# A Minibinder Against a Parcubacterial Carbonic Anhydrase

The surface covered here is a largely greasy patch on a carbonic anhydrase from the Parcubacteria group, built from helices, strand edges and the loops between them, with acidic residues and histidines around it. Carbonic anhydrases interconvert carbon dioxide and bicarbonate. The binder is a 69-residue minibinder with two helices and one short strand. Every structure and every binding effect described below was computed, and none was measured.

Target sequence: MDFRFEPGLFHFLNTKHILGDADIVGWAGAGKAFLDTDSQAFALKQLELSHKLHNSCEVHIIQHRDCGGYGGSKQFESPQDEVRFHTDQITKIKSLISEKLPDVAFKVTGYFADFTENGDVVINPI

Starting binder sequence: GFNFSSSMSFEEKVETKYELFELIREARERGDPERAQEYIRMARELFKEIQRSGNSNGSKVIILSFDLV

Backbone model:
Amino acid sequence: MDFRFEPGLFHFLNTKHILGDADIVGWAGAGKAFLDTDSQAFALKQLELSHKLHNSCEVHIIQHRDCGGYGGSKQFESPQDEVRFHTDQITKIKSLISEKLPDVAFKVTGYFADFTENGDVVINPI
Amino acid sequence: GFNFSSSMSFEEKVETKYELFELIREARERGDPERAQEYIRMARELFKEIQRSGNSNGSKVIILSFDLV
């Protein structure tokens, strides 16, 4: 689906007043960059630079259903297993940021963007 | 066709993004997938412009999949 999440994601960002007050960074697999050896240093540096340049202290990580960076939903035995996996990823990322950037008290919030029965996008904290 | 300008205000860009979502929906309902795809390209470019227009007061970091940007 080329345009499955964009309207719901944009609305979410707008209603949280993020669009005008955030560094928005797009990576393959979203938060996955923090947990891969090849990208971890770069991902952490982006947080450090954002804090240094803009005094940012809030990190919002939006994982989503059927994410190509994780191989899509087919990698999981159930939709519940997929959500649990992304929740575990967020837990690991929170621990990593706290360990590697302890001088900044980042508030890290993870989210899972999913679809209702009607195909509408819902975005919930995890 | 619809024109996007980098001289638009932040609020005008946000309003245009919602308008593009409506245009995409309408084009798909009319069976015009080529026009819908063109509006999708415009919507994605506009998102990048909105990101570049971010203000300098207090900043948050949003990490998301690049195929959504």
């Amino acid at each position: 689906m080329d345009f499955r999440f964009e309207p719901g994601l944009f609305h979410f960002l707008n209603t949280k007043h993020i669009l005008g007050d955030a560094d928005i960074v797009g990576w393959a697999g979203a938060g996955k960059a923090f947990l891969d050896t090849d990208s971890q240093a770069f991902a952490l540096k982006q947080l450090e630079l954002s804090h240094k340049l803009h005094n940012s202290c809030e990190v919002h990580i939006i994982q989503h259903r059927d994410c190509g960076g994780y191989g899509g939903s087919k990698q999981f035995e159930s939709p519940q297993d997929e959500v649990r996996f992304h929740t575990d990823q967020i837990t690991k990322i929170k621990s990593l940021i706290s360990e590697k950037l302890p001088d900044v008290a980042f508030k890290v919030t993870g989210y899972f963007a999913d679809f209702t029965e009607n195909g509408d996008v819902v975005i919930n904290p995890i | 066709g619809f024109n996007f300008s980098s001289s638009m205000s932040f609020e005008e860009k946000v309003e245009t993004k919602y308008e593009l979502f409506e245009l995409i929906r309408e084009a798909r309902e009319r069976g015009d997938p080529e026009r819908a795809q063109e509006y999708i390209r415009m919507a994605r470019e506009l998102f990048k412009e909105i990101q570049r227009s971010g203000n300098s007061n207090g900043s948050k970091v949003i990490i998301l999949s690049f195929d959504l940007v």

In the starting model, binder helices 1 and 2 laid Phe10, Phe21, Ile40 and Phe47 over a target patch that included Phe3 and Phe10. Binder strand 1, residues 60 to 64, paired backbone to backbone with target strand residues such as Asp23 and Val25. The loops on either side of that strand completed the interface. Each round below tested mutations on the parent sequence, meaning the best design so far.

## Round 1: p.Gly58Ala + p.Ser65Asp

These mutations fell in the loops just before and just after strand 1. Together they were predicted to be beneficial, and the pair entered the parent sequence. Gly58 had only grazed target Asp21 and His54, whereas Ala58 rested against target Ala22. Ser65 had made only light contacts around target Trp27 and His64; Asp65 formed a hydrogen bond to His64 and lay against it. An acidic group beside a histidine is a plausible source of the gain, though the two mutations were not separated.

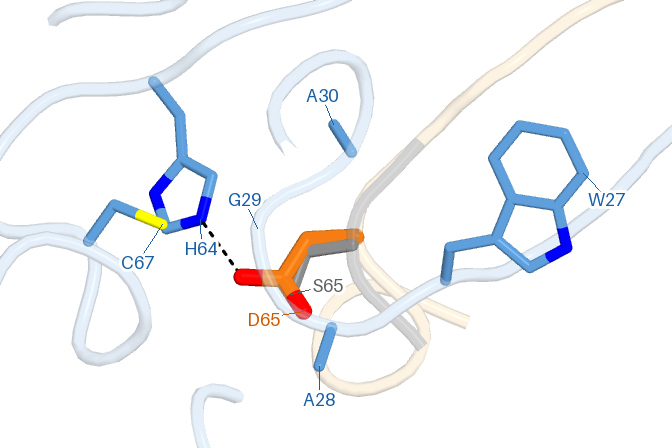
Close-up of p.Ser65Asp, with the old side chain in gray, the new one in orange and target residues, including Trp27 and His64, in blue. In every panel, a dashed line is a polar contact in that particular model; the text counts only contacts that most of the models share.

## Round 2: p.Phe47Tyr + p.Asp65Asn

One mutation sat in helix 2 and the other returned to the loop after strand 1. The combination was predicted to be deleterious, so the parent sequence stayed as it was. Phe47 had touched target Phe10 and Ile24, and Tyr47 kept only Phe10. Asn65 still hydrogen-bonded to His64 and added a bond to the backbone of target Gly29. Since those bonds were present, the lost negative charge may have mattered, but the change at position 47 clouds the reading.

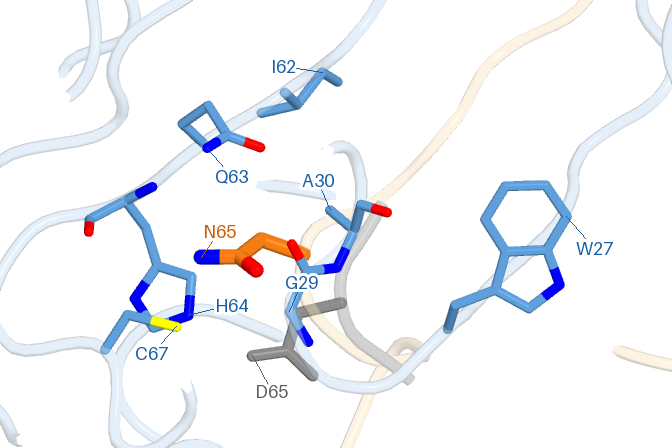
Close-up of p.Asp65Asn, with target residues including Gly29, Ala30 and His64.

## Round 3: p.Ile62Val

This single mutation lay in the middle of strand 1. It was predicted to be beneficial and was carried forward. Ile62 had nestled among target Ile18, Ala22, Ile24, His60 and Ile62. Val62 instead met target Leu13, Ile24 and Ile62, while its backbone bonds to Asp23 and Val25 were unchanged. A slightly smaller hydrophobic side chain probably suited this crowded spot better. Nearby, binder Asn55 also gained a hydrogen bond to target Asp21.

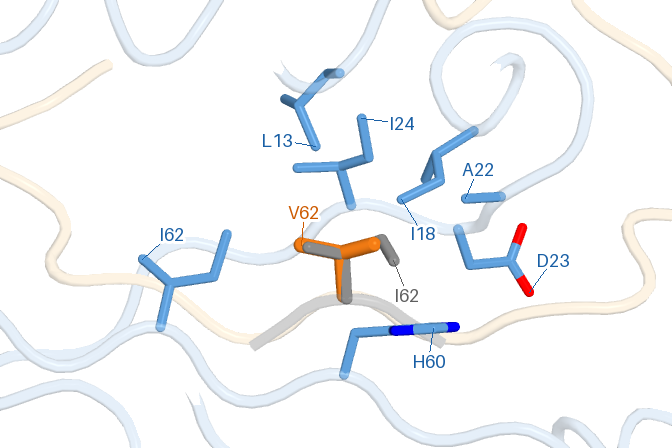
Close-up of p.Ile62Val, with target residues including Leu13, Ile24 and Ile62.

## Round 4: p.Asn55Arg + p.Leu64Thr + p.Leu68Phe

The three mutations touched the loop after helix 2, the end of strand 1 and the C-terminal loop. As a set they were predicted to be beneficial, and all three joined the parent sequence. Arg55 gave up the hydrogen bond to target Asp21 but lay against that residue. Thr64 kept its backbone pairing with target Val25 and Trp27 and exchanged contact with Ile24 for Ile62. Phe68 left target Phe5, Leu9 and His64 for Met1 and Phe3. Placing a basic residue near an acidic one may have helped, but the credit belongs to the set.

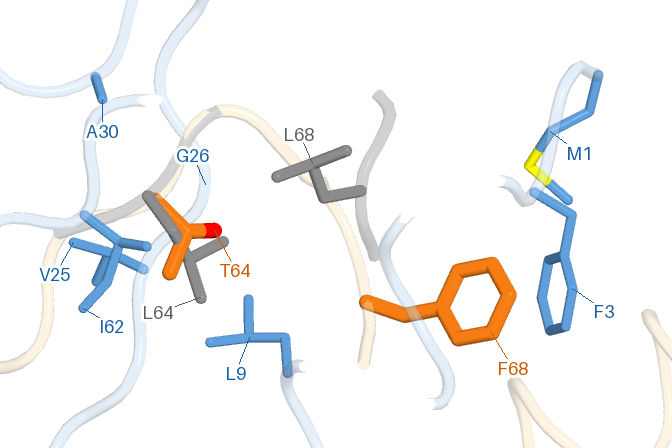
Close-up of p.Leu64Thr and p.Leu68Phe, with target residues including Met1, Phe3, Leu9 and Ile62.

## Round 5: p.Ala43Lys + p.Lys60Arg

Here helix 2 gained a charge, and the first residue of strand 1 exchanged one basic side chain for another. The pair was predicted to be strongly deleterious and was dropped. The local contacts looked favorable: Lys43 formed a salt bridge with target Glu6, and Arg60 kept the bridge to Asp21 while adding one to Glu58. Elsewhere, however, binder Phe21 and Ile24 lost target Phe3, and Ile50 lost Leu19. That loss of hydrophobic contact may have outweighed the new charge pairs.

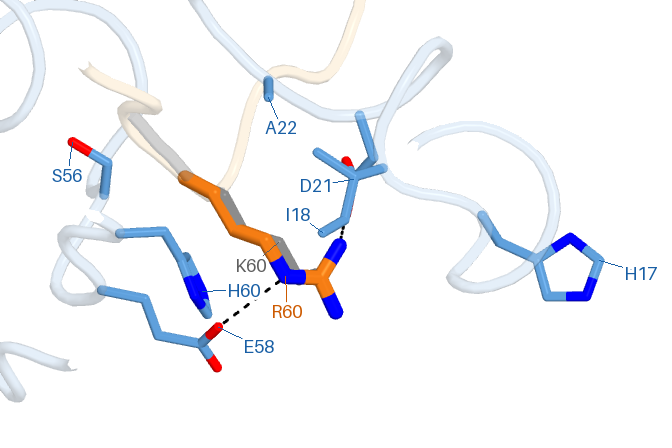
Close-up of p.Lys60Arg, with target residues including Asp21, Glu58 and His60.

## Round 6: p.Ala43Lys + p.Lys60Arg + p.Val69Gln

The previous pair was tested again with a third mutation at the C-terminal residue. This combination too was predicted to be strongly deleterious, and the parent sequence was kept. The salt bridges to target Glu6 and Glu58 formed once more, and Phe21 again lost Phe3. Val69 had covered target Leu9 and Phe10, whereas Gln69 had only a hydrogen bond from its backbone to Glu6. A polar side chain was probably a poor substitute there, but the other two mutations prevent a firm verdict.

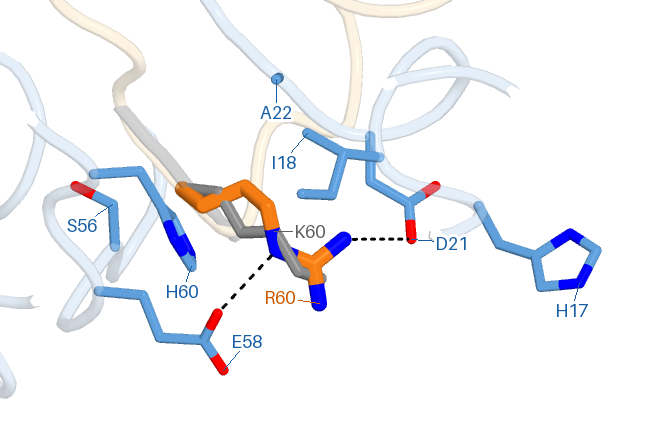
Close-up of p.Lys60Arg in the triple mutant, with target residues including Asp21, Glu58 and His60.

## Round 7: p.Phe68Tyr

This single mutation added one hydroxyl group in the C-terminal loop. It was predicted to be beneficial and became part of the parent sequence. Its own contacts do not explain why: Phe68 had rested on target Met1 and Phe3, while Tyr68 only brushed Phe3 and Glu6. Around it, binder Arg44 gained contact with target Phe3, and Val69 with Glu6. One possibility is that a more polar ring is better tolerated at this lightly held position.

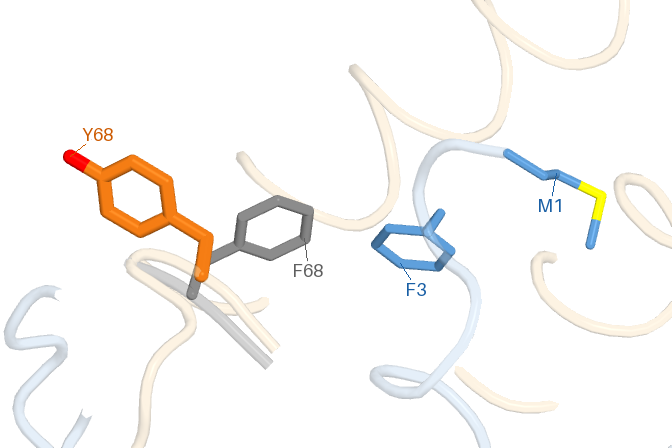
Close-up of p.Phe68Tyr, with target residues Met1 and Phe3.

## Round 8: p.Phe10Leu + p.Arg28Tyr + p.Lys60Ile

Two of these mutations were in helix 1 and one was at the start of strand 1. The set was predicted to be strongly deleterious and went no further. Phe10 had covered target Leu19 and Gly20, but Leu10 only skimmed Gly20. Arg28 had touched target Met1 and hydrogen-bonded to the backbone of Asp2; Tyr28 held no steady contact. Ile60 preserved the backbone pairing but lost the salt bridge to Asp21. Losing a positive charge beside an acidic residue was probably costly, though the three effects cannot be divided.

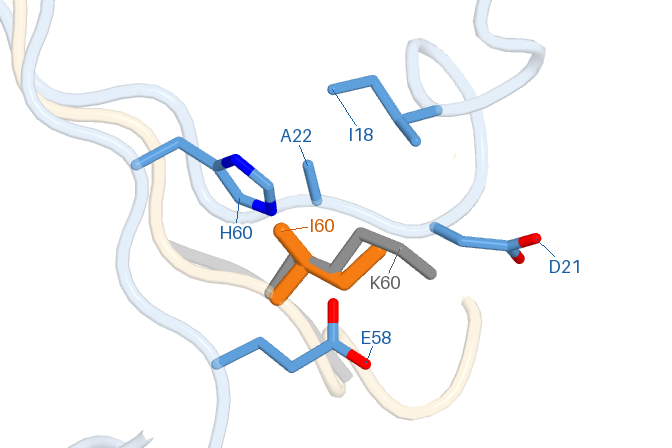
Close-up of p.Lys60Ile, with target residues including Ile18, Asp21 and Glu58.

## Round 9: p.Val14Met + p.Arg44Pro

Each helix took one mutation. Together they were predicted to be strongly deleterious, and the parent sequence was retained. Val14 had rested on target Phe10, while Arg44 had bridged target Asp2 and Glu6 and touched Phe3. The model placed neither new side chain with confidence, so their contacts cannot be compared. Proline cannot carry arginine's charge and commonly disrupts helices, which may account for part of the result.

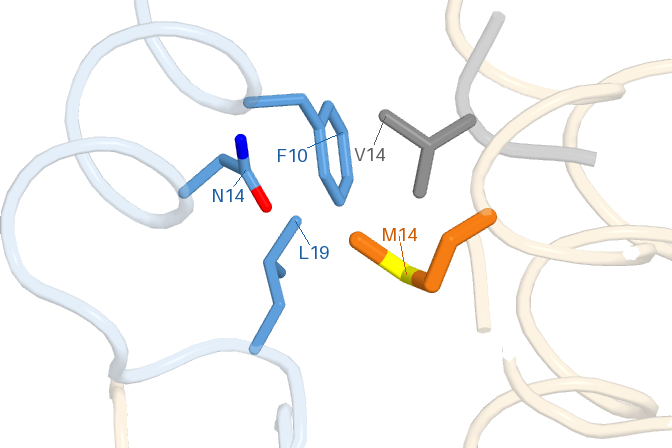
Close-up of p.Val14Met, with target residues Phe10, Asn14 and Leu19.

## Round 10: p.Ile50Val + p.Asp65Leu

These mutations paired helix 2 with the loop after strand 1. The double mutant was predicted to be strongly deleterious, so neither was kept. Ile50 had touched target Phe10, and the shorter Val50 made no lasting contact. Asp65 had hydrogen-bonded to His64 and to the backbone of Gly29; Leu65 could only lie against Ala28 and His64. Replacing a charged group with a greasy one probably hurt beside the histidine, but the share due to Val50 is unknown.

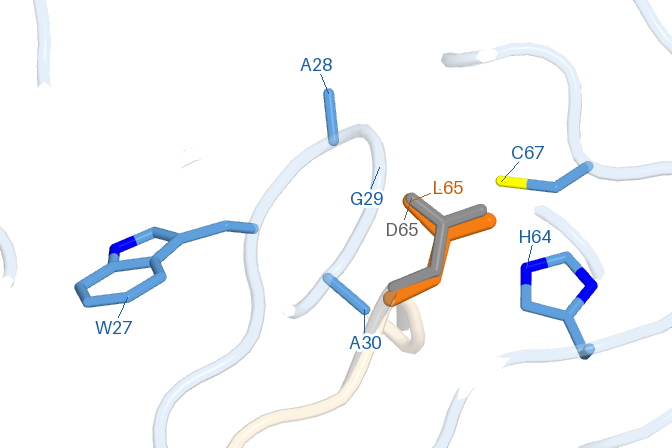
Close-up of p.Asp65Leu, with target residues including Ala28, Gly29 and His64.

## Round 11: p.Phe66Tyr

This was a lone mutation in the loop after strand 1. It was predicted to be strongly deleterious, and Phe66 was kept. That phenylalanine had been set among target Phe5, Glu6, Leu9 and His64. Tyr66 left all four and merely grazed Gly26 and Trp27. The added polar hydroxyl was probably unwelcome in a mostly hydrophobic site.

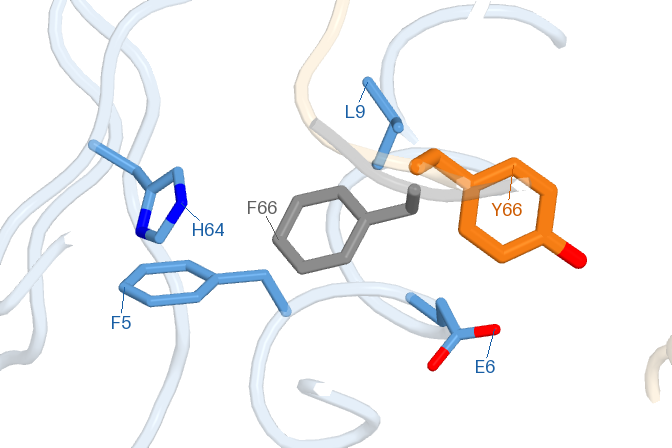
Close-up of p.Phe66Tyr, with target residues Phe5, Glu6, Leu9 and His64.

## Round 12: p.Tyr18Thr + p.Ile40Leu + p.Val62Leu

The mutations were spread over helix 1, helix 2 and strand 1. In combination they were predicted to be strongly deleterious and were set aside. Tyr18 had met target Phe10 and His11 and hydrogen-bonded to His11 and Asn14; Thr18 only grazed Phe10. Leu40 lost target Phe3. Leu62 actually broadened its contacts, adding His60 and Ile62. The missing tyrosine ring and hydrogen bonds are a likely part of the cost, but the round does not isolate them.

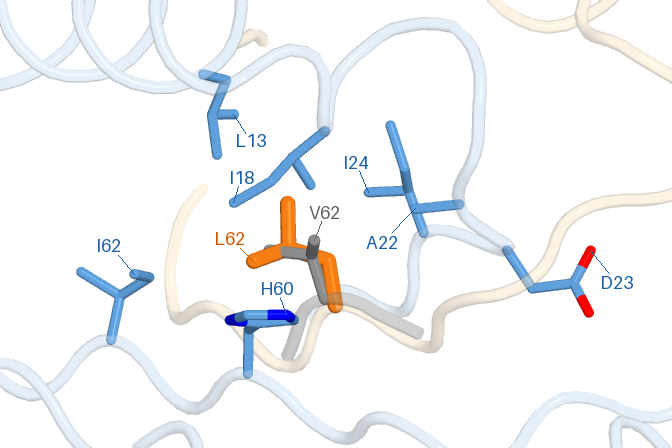
Close-up of p.Val62Leu, with target residues including Leu13, Ile24, His60 and Ile62.

## Round 13: p.Val14Asn

Position 14 of helix 1 was revisited, this time alone. The mutation was predicted to be strongly deleterious, and valine stayed. Asn14 still touched target Phe10 and even gained a hydrogen bond to target Asn14. Meanwhile, binder Arg44 lost its contact with Phe3 and its salt bridge to Glu6. A polar amide was probably a poor match for the aromatic surface, and one new hydrogen bond did not make up for it in the prediction.

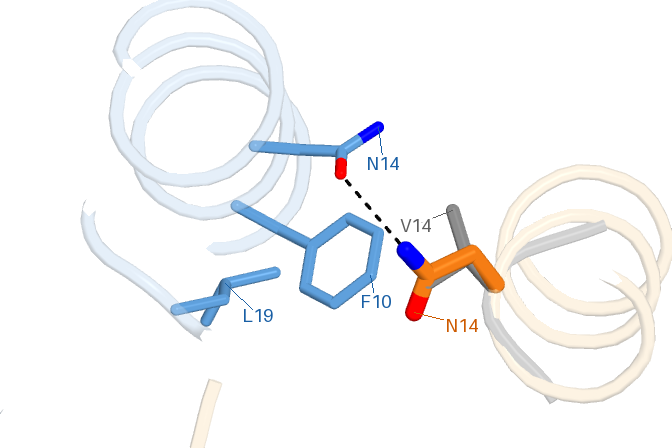
Close-up of p.Val14Asn, with target residues Phe10, Asn14 and Leu19.

## Round 14: p.Arg28Gln + p.Ala43Glu + p.Ile50Phe

One mutation fell in helix 1 and two in helix 2. The trio was predicted to be strongly deleterious and was not adopted. Gln28 lost the hydrogen bond to the backbone of target Asp2, and Glu43 came close to Glu6, which carries the same charge. Phe50 moved from target Phe10 to Leu19. Repulsion between the two acids is a reasonable suspect, but it cannot be singled out.

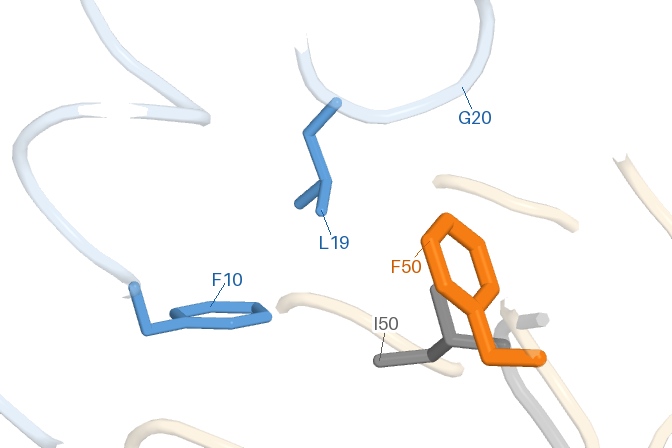
Close-up of p.Ile50Phe, with target residues Phe10, Leu19 and Gly20.

## Round 15: p.Phe47Ile + p.Arg55Tyr + p.Asp65Glu

These mutations covered helix 2 and the loops on both sides of strand 1. The set was predicted to be strongly deleterious, leaving the parent sequence unchanged. Before the change, Phe47 touched target Phe10 and Ile24, Arg55 bridged Asp23, and Asp65 bonded to His64. None of the replacements was modelled in a trustworthy position. Glu65 kept the negative charge but was longer, so charge alone may not be enough there; the other two mutations leave this open.

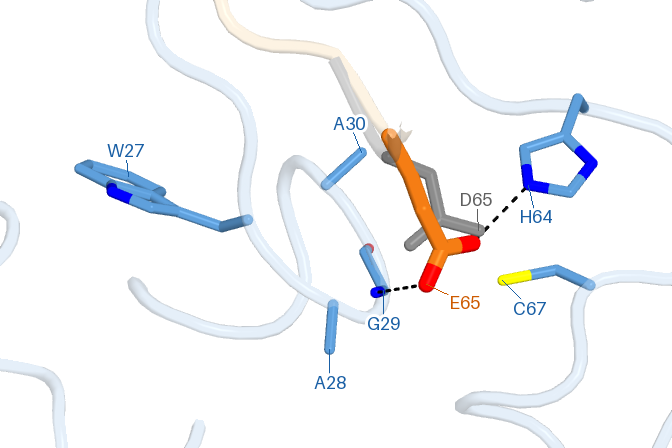
Close-up of p.Asp65Glu, with target residues including Trp27, Gly29 and His64.

## Round 16: p.Tyr18His

This single mutation returned to position 18 in helix 1. It was predicted to be strongly deleterious, and tyrosine was retained. His18 still lay on target Phe10 but lost His11 and both hydrogen bonds, to His11 and Asn14. Binder Arg44 also lost its bridge to Glu6. The smaller ring probably could not replace what tyrosine offered.

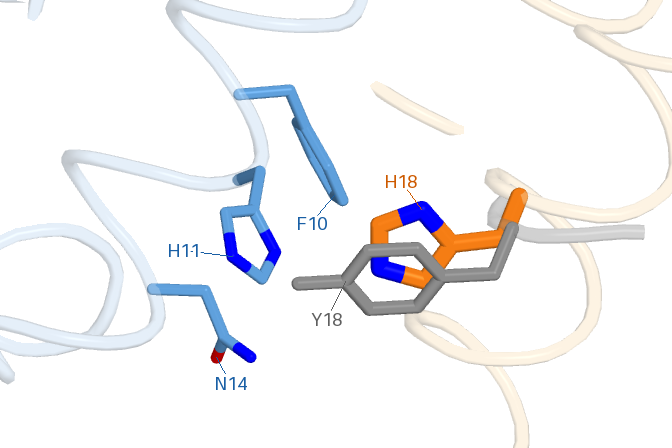
Close-up of p.Tyr18His, with target residues Phe10, His11 and Asn14.

## The best design and what this target wants

The best design was the parent sequence set in Round 7, predicted to be far better than the starting one.

Final binder sequence: GFNFSSSMSFEEKVETKYELFELIREARERGDPERAQEYIRMARELFKEIQRSGRSNASKVVITDFDYV

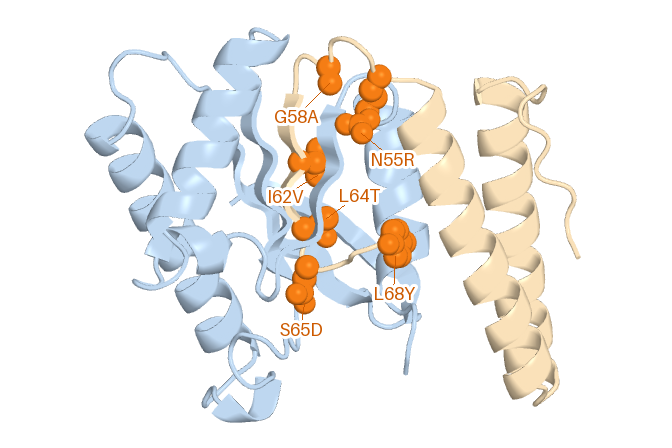
The whole final complex, with the target in pale blue, the binder in pale orange and the side chains that differ from the start as orange spheres.

The predictions favor a hydrophobic helical face against target Phe3 and Phe10. Val14 and Tyr18 have the clearest support, because single mutations there were strongly deleterious: position 14 wants a nonpolar side chain, and position 18 wants tyrosine's ring and hydrogen bonds. Phe10, Ile40, Phe47 and Ile50 also appear worth keeping, though they were changed only in combinations.

On strand 1, valine is favored at position 62, and Lys60 is best left alone beside target Asp21. In the loops, Phe66 should stay phenylalanine, while position 68 accepts tyrosine. Asp65 suits target His64; asparagine, leucine and glutamate all appeared in poorer designs, always with other mutations. Arg28, Arg44 and Arg55 match the acidic or backbone groups near them, with the same caution.

What to avoid is polarity against target Phe10, an extra hydroxyl at position 66, and charge at position 43, where both signs appeared only in poorer combinations. A new salt bridge or hydrogen bond is not, by itself, a sign of a better predicted binder.